# A nanobody against a Toxicofera immunoglobulin V-set domain-containing protein

The target, possibly a single domain of this protein: MGLTADVSLAVATCLLSAEALRIVANPPNPRVGQSVSFSLQDFDYPYICFWSRGNKFNKGSMIFQVEAGRLVRTGGGFTGREHLGKDCAITINNLQASDSIDYNVIILDGKPFLNQRWRDTLIRLHVASEYQKDGSS

The starting nanobody, numbered sequentially rather than by an antibody scheme: QVQLVESGGGLVQAGGSLRLSCVVSGSISSRFFMGWYRQAPGKQRELVAAILSSGSTDYVDSVKGRFTISKDNAKKTVYLQMNSLKPEDTADYFCNLASYSSDFSLVWGQGTQVTVSS

In silico complex, binder last:
Amino acid sequence: MGLTADVSLAVATCLLSAEALRIVANPPNPRVGQSVSFSLQDFDYPYICFWSRGNKFNKGSMIFQVEAGRLVRTGGGFTGREHLGKDCAITINNLQASDSIDYNVIILDGKPFLNQRWRDTLIRLHVASEYQKDGSS
Amino acid sequence: QVQLVESGGGLVQAGGSLRLSCVVSGSISSRFFMGWYRQAPGKQRELVAAILSSGSTDYVDSVKGRFTISKDNAKKTVYLQMNSLKPEDTADYFCNLASYSSDFSLVWGQGTQVTVSS
């Protein structure tokens, strides 16, 4: 029943086969002291979005709340090292080992008033150390 | 745990007015999105009007100048004033709110039917 409806919308299925929302880290393997950017892929238009540290979204974990490309507010997950980019991208500067956690994003995906839907995904960041620092850590 | 109760739908003649209400069991001051959607039989649900956390309102072109979304924080209510109603406005109307006060929550109402007779 549902599969028949999905097949009968083959053109819409190609549009709906815009895959699960994804986060891409650049660089993919950053080190302490470097920066990383998270960008979204497989979306139409991130009309509303917010980012959080960890796998839950609440006031204490939220980094950014963004509406129509503008930063609205920050939450308890904001450290001052995060910067908003285009299309709900986020850059984290001066990475620390403690940044090696999950980051979640939720978006209201879709151009205003065109089949908008709530979507979410996450990325696990690993921040590598280039050197072991004797006596400092 | 947050609940929405919609009301104000009904039968109305073309050119008439209705005011939809969406009463929320919790505070709406922490909501970052409040919207009214509608769904006609056999069609996809579409966003009709929204209030963003900035206070800005936005509308689908087909209702601009006729519909007004508003809220009353003290009454925990989101409204949709619908004027100059047309038969093509016939649909189920749904209130949708998003919040992150204790965790992210996305809440839909049960819907209220609006039927506009020609």

All structures and binding changes here are computed predictions, not laboratory measurements.

## The binding loops and the target's Phe50, Lys59 and Trp118

The binder's Ser102, in CDR3, only grazes target Asn58. How does S102D compare with the starting design, our baseline?

Result: It probably matches the baseline, which is kept. Asp102 makes a backbone hydrogen bond to target Asn58, and binder Asp103 meets target Lys56, without clear benefit.

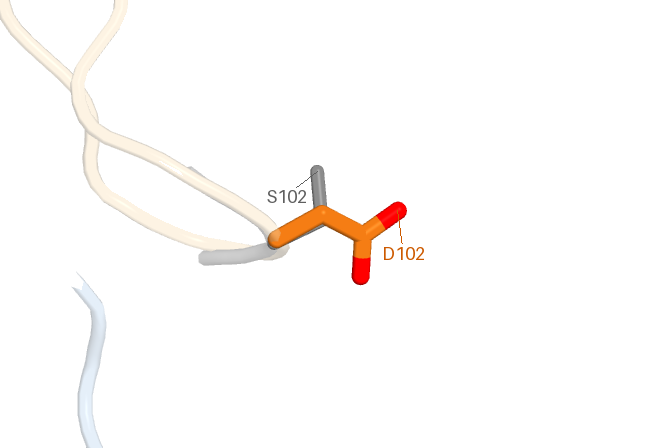
S102D, with no target residue near enough to draw; close-ups show old side chains in gray, new ones in orange and target residues in blue. The close-ups each come from a single predicted structure, whose polar contacts are dashed; some don't hold up in repeat predictions, and the text doesn't count them.

The binder's Phe32 (CDR1) rests on target Phe50, and its Leu52 (CDR2) on target Tyr47. Its Tyr100 (CDR3) touches target Phe50, Asn58 and Met62, and hydrogen-bonds to Gln65, Arg73 and the Lys59 backbone. Is binding diminished in the F32D/L52N/Y100F mutant?

Result: Yes, predicted binding is diminished, and no reliable pose emerges. Two hydrophobic contacts turn polar and a hydroxyl disappears, any of which could be responsible.

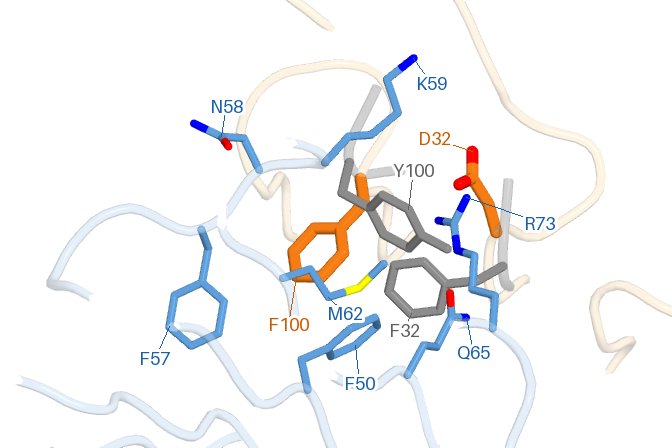
Y100F and F32D near target Phe50, Lys59, Gln65 and Arg73.

The binder's Leu106, in CDR3, lies against target Trp118. Would L106V bind less well than the baseline?

Result: No, it is expected to bind about as well, and the baseline stays. The smaller valine still reaches Trp118, though binder Asp103 loses its hydrogen bond to the target's Phe57 backbone.

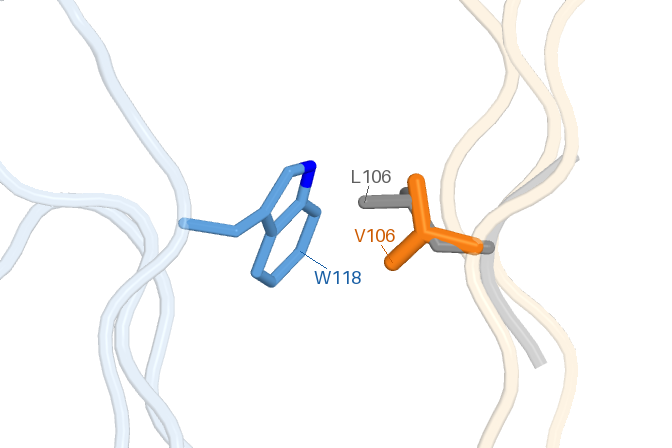
L106V beside target Trp118.

In CDR2, the binder's Ser54 brushes target Glu67 and its Tyr59 brushes target Phe113. How does S54G/Y59L/Y100W, which also alters the many-sided Tyr100 contact, affect binding?

Result: It probably underperforms the baseline. The pose shifts, and Trp100 retains only target Phe50 and Gln65, with none of tyrosine's hydrogen bonds. Binder Leu59 has no stable partner, and Asp103 loses its backbone bond. The larger ring may fit poorly, but it is not tested alone.

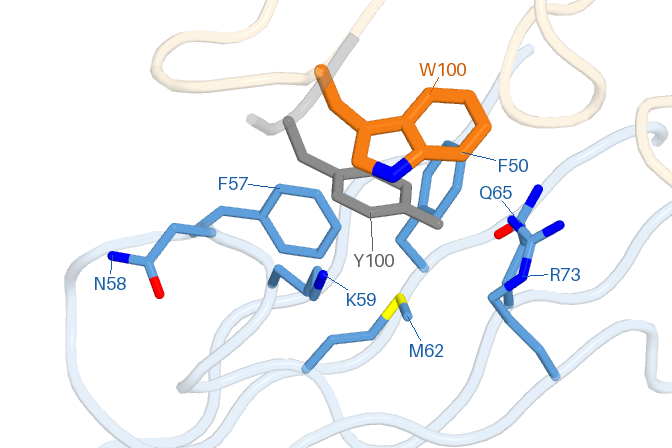
Y100W among target Phe50, Asn58, Lys59 and Gln65.

The binder's Asp58 (CDR2) hydrogen-bonds to target Tyr47 and touches Phe113. Is binding diminished by D58Y/Y100R/L106Q, which also replaces the residues facing target Lys59 and Trp118?

Result: Yes, sharply in the prediction, which finds no dependable arrangement. Arginine could be repelled by target Lys59 and Arg73, although the other replacements also disturb contacts.

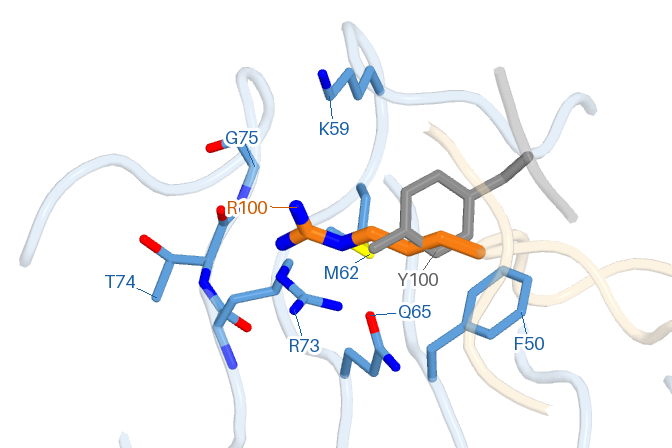
Y100R overlaid on the earlier pose, near target Lys59, Gln65 and Arg73.

The binder's Phe104 (CDR3) nestles among target Phe50, Phe57 and Ile106 and shares a backbone hydrogen bond with Phe57, whereas its Ser54 and Ser102 are peripheral. Would S54A/S102K/F104E bind less well?

Result: Yes, it is predicted to bind far less well, with its position unresolved. A charge in that hydrophobic patch is the likeliest culprit, though not an isolated one.

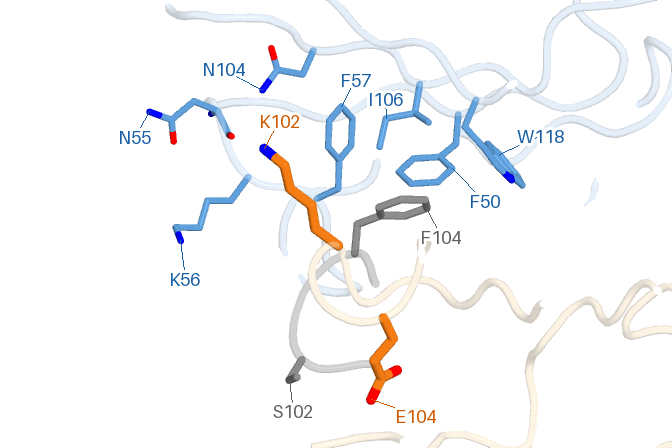
F104E and S102K overlaid on the earlier pose, near target Phe50, Lys56, Phe57 and Ile106.

## The polar rim around the target's Lys59 and Glu67

The binder's Ser54 has only its faint contact with target Glu67. How does S54R affect binding?

Result: It probably matches the baseline and is not adopted. Arg54 lands near the like-charged target Arg73, and binder Phe104 loses touch with target Phe50. Repulsion may offset any attraction to Glu67.

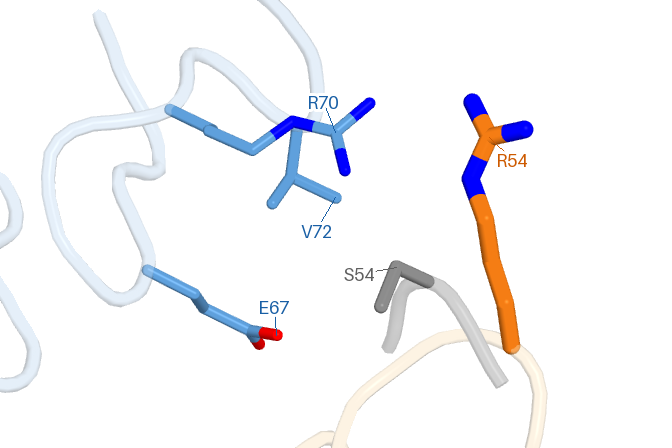
S54R near target Glu67, Arg70 and Val72.

The binder's Tyr100 spans the target from Phe50 and Lys59 to Gln65 and Arg73. Is binding diminished in the Y100E mutant?

Result: No, predicted binding is enhanced, and this becomes the baseline. Glu100 touches just target Asn58 and Lys59, hydrogen-bonding to the latter's backbone. Binder Ser30 gains a hydrogen bond to target Lys59, Phe32 reaches target Phe57 and Asp103 meets target Lys56, while Asp58 loses its bond to target Tyr47. A negative charge plausibly suits this lysine-bearing edge better than a large ring does.

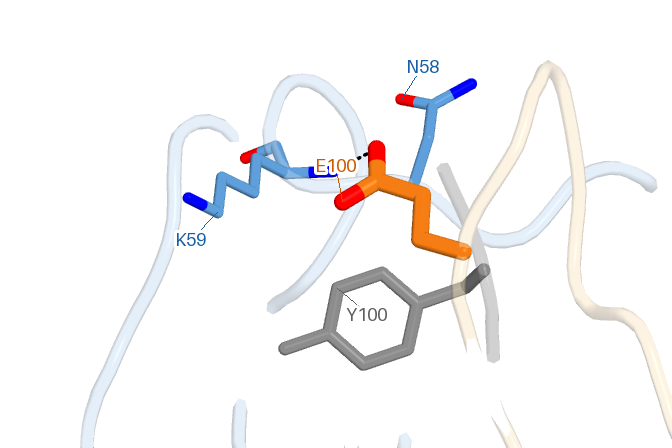
Y100E beside target Asn58 and Lys59, with the old binder overlaid on the new pose.

The binder's Phe32 now touches target Phe50 and Phe57, and its Ser53 (CDR2) hydrogen-bonds to target Gln65 and Glu67. Its Asp103 contacts target Lys56 and bonds to the Phe57 backbone. Would F32Y/S53G/D103G bind less well?

Result: No, it is expected to bind better, and all three replacements join the baseline. Tyr32 keeps target Phe50, Gly53 keeps only a backbone bond to Glu67, and Gly103 skims Phe57 and Asn58. Binder Asp58 regains its bond to target Tyr47. The glycines may let the loops settle, but no replacement can be credited individually.

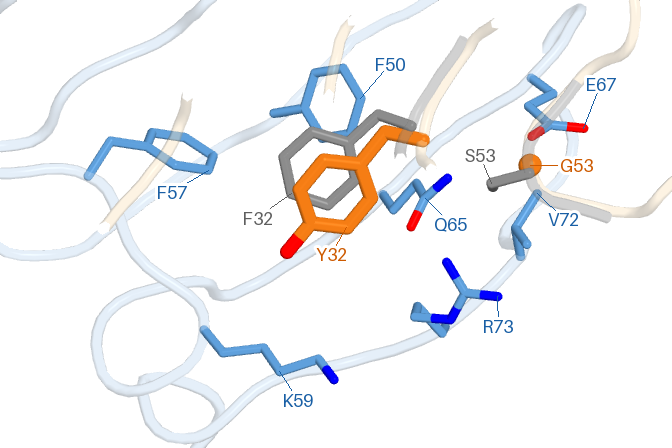
F32Y and S53G near target Phe50, Phe57, Gln65 and Glu67.

## CDR1, CDR2 and the target's central strands

The binder's Ser30 bonds to target Lys59, and its Leu52 touches target Tyr47 and Glu67. Its Phe33 (CDR1) sits against target Ile48, Leu108 and Trp118. How does S30D/F33I/L52Q affect binding?

Result: It probably falls far below the baseline, and no convincing complex forms. Losing the ring at 33 or the hydrophobic side chain at 52 could each loosen the center.

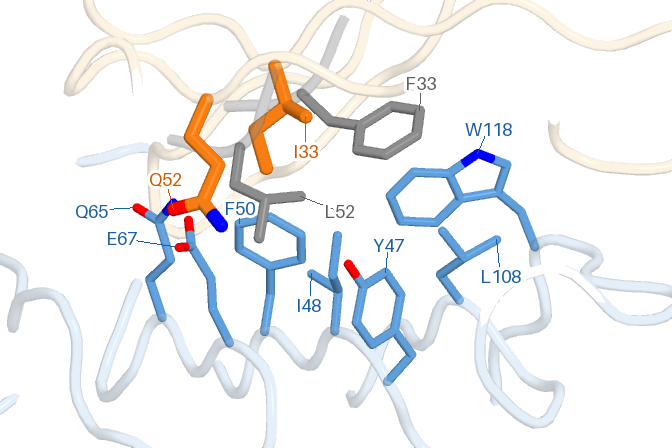
F33I and L52Q overlaid on the earlier pose, near target Tyr47, Ile48, Leu108 and Trp118.

In this baseline, binder Ser54 hydrogen-bonds to target Glu67 through backbone and side chain, and touches Val72. Binder Tyr32 and Phe104 both lean on target Phe50. Is binding diminished by Y32G/S54G/F104D?

Result: Yes, predicted binding drops steeply, leaving the pose uncertain. Removing both rings and a bonding hydroxyl likely costs too much, though their shares cannot be separated.

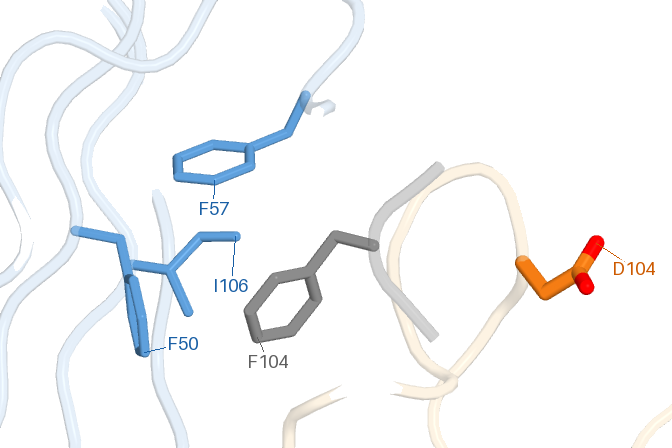
F104D overlaid on the earlier pose, near target Phe50, Phe57 and Ile106.

Would S54D alone, replacing the binder serine bonded to target Glu67, bind less well?

Result: Yes, far less well by prediction, with no trustworthy placement. Aspartate likely sets one negative charge against another. Arginine was tolerated here, but it has the opposite charge and was tried when this position hardly met the target.

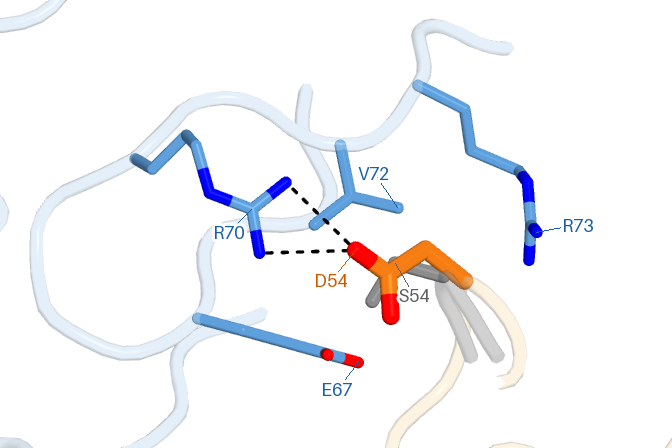
S54D near target Glu67, Arg70, Val72 and Arg73.

The binder's Ser29 (CDR1) grazes target Lys59, its Leu52 touches target Tyr47 and Glu67, and its Leu106 touches target Trp118. How does S29T/L52I/L106M affect binding?

Result: It probably underperforms the baseline by a wide margin, without settling into a reliable pose. These replacements are chemically mild, so shape may matter, but the contacts do not reveal the cause.

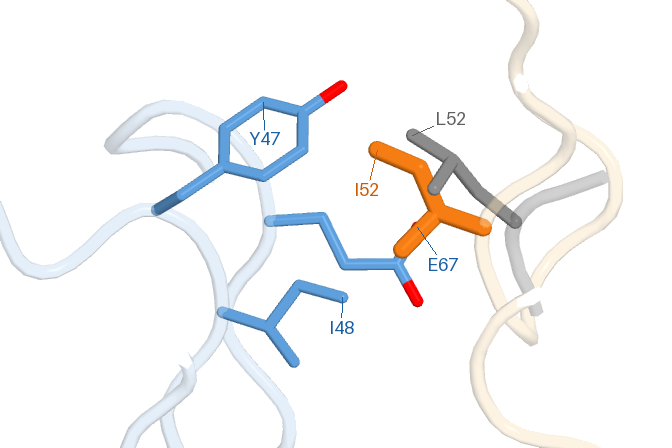
L52I near target Tyr47, Ile48 and Glu67.

## Around the target's Trp118 and Phe57

The binder's Ala98, in CDR3, sits against target Trp118. Is binding diminished in the A98S mutant?

Result: Yes, predicted binding is greatly diminished. Ser98 keeps the contact and hydrogen-bonds to Trp118, but binder Asn96 loses its own bond to that residue. The hydroxyl may displace a better partner while adding polarity to a snug spot.

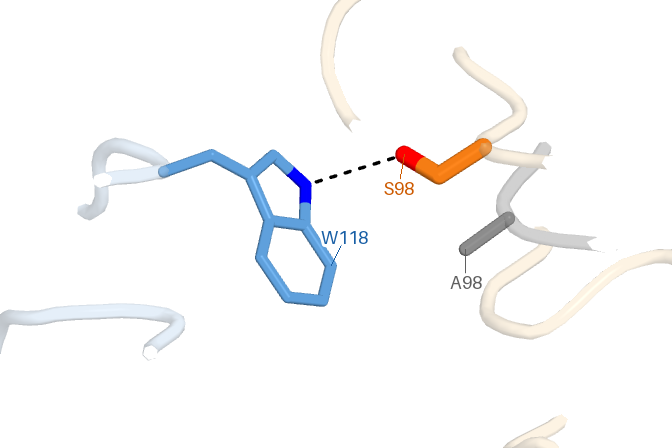
A98S beside target Trp118.

The binder's Phe33 bridges target Ile48, Leu108 and Trp118. Would F33P bind less well?

Result: Yes, it is expected to bind much less well, and its placement is unclear. Proline probably cannot fill the ring's space and may also distort CDR1.

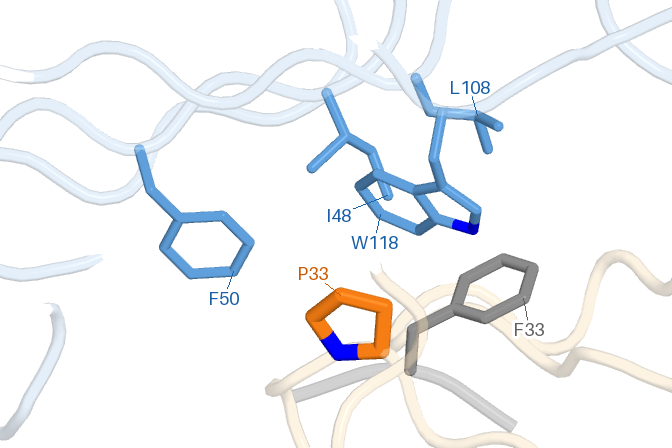
F33P near target Ile48, Phe50, Leu108 and Trp118.

The binder's Ser30 bonds to target Lys59, its Phe33 fills that same hydrophobic site, and its Gly103 skims target Phe57 and Asn58. How does S30L/F33L/G103D affect binding?

Result: It probably falls far short of the baseline, with no credible pose. This fits a need for the ring at 33, although the lost serine bond or restored aspartate could contribute.

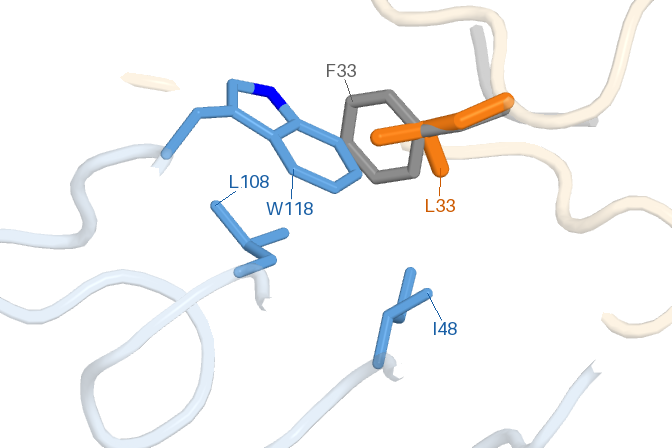
F33L near target Ile48, Leu108 and Trp118.

The binder's Leu106 still rests against target Trp118. Is binding diminished by L106I?

Result: No, predicted binding is greatly enhanced, giving a new baseline. Ile106 keeps the Trp118 contact, and the gains appear in the binder's framework: Tyr37 hydrogen-bonds to target Gln116, and Arg45 to the backbones of target Asn115 and Gln116. Isoleucine's shape may seat the framework closer to that loop. Valine, similarly branched but shorter, brought no gain on the starting design, so branching alone is an incomplete explanation.

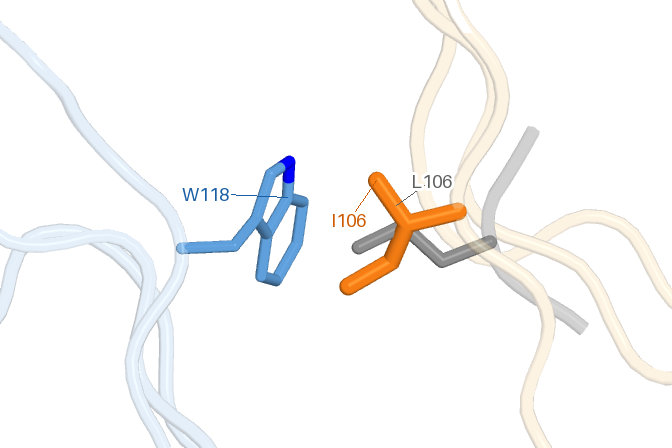
L106I beside target Trp118.

The binder's Ser102 now has no lasting target contact. Would S102D bind less well in this setting?

Result: No, about as well by prediction, and the baseline is retained. Asp102 only brushes target Lys56, while binder Leu47 loses contact with target Gln116 and Phe104 loses its backbone bond to target Phe57. Position 102 seems too peripheral for the added charge to help.

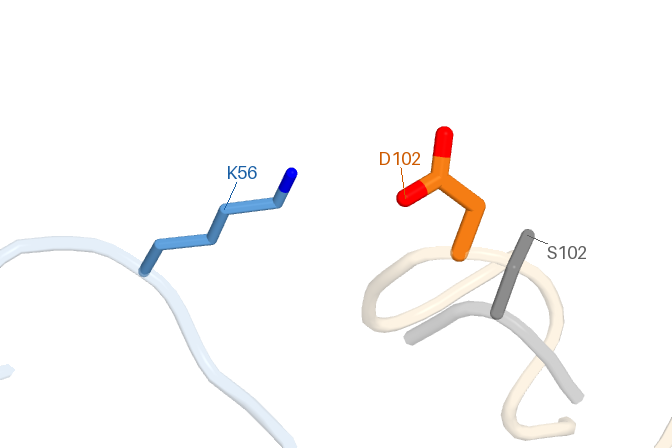
S102D near target Lys56.

## What this target wants from a binder

The best design carries F32Y/S53G/Y100E/D103G/L106I and is predicted, with a confidently modelled interface, to bind far better than the start.

Its sequence: QVQLVESGGGLVQAGGSLRLSCVVSGSISSRYFMGWYRQAPGKQRELVAAILGSGSTDYVDSVKGRFTISKDNAKKTVYLQMNSLKPEDTADYFCNLASESSGFSIVWGQGTQVTVSS

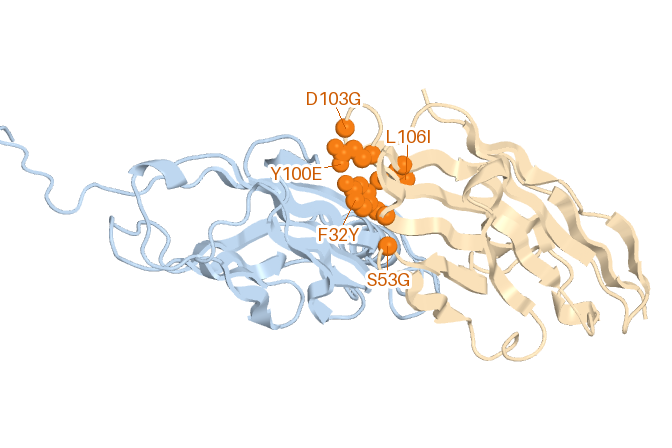
The final complex, with the target pale blue, the binder pale orange and side chains that differ from the start as orange spheres.

The predictions favor a hydrophobic center. Aromatic binder residues at 32 and 104 cover target Phe50 and Phe57, and phenylalanine at 33 fills the site between target Ile48, Leu108 and Trp118. That tryptophan is best served by alanine at binder position 98, isoleucine at 106 and a hydrogen bond from Asn96.

At the rim, they favor binder Glu100 beside target Lys59, Gly53 and Ser54 bonding to target Glu67, and Leu52 and Asp58 against target Tyr47. The binder's framework contributes too, with Tyr37, Arg45 and Leu47 holding the target loop from Phe113 to Gln116. Binder position 102 accepts serine or aspartate.

The clearest things to avoid in the binder are aspartate at 54, serine at 98 and proline at 33. Charges at 32 or 104, arginine at 100 and replacements of Leu52 also look unfavorable, though only from combined mutants. An added hydrogen bond need not improve predicted binding, so judge each replacement by what happens across the whole interface.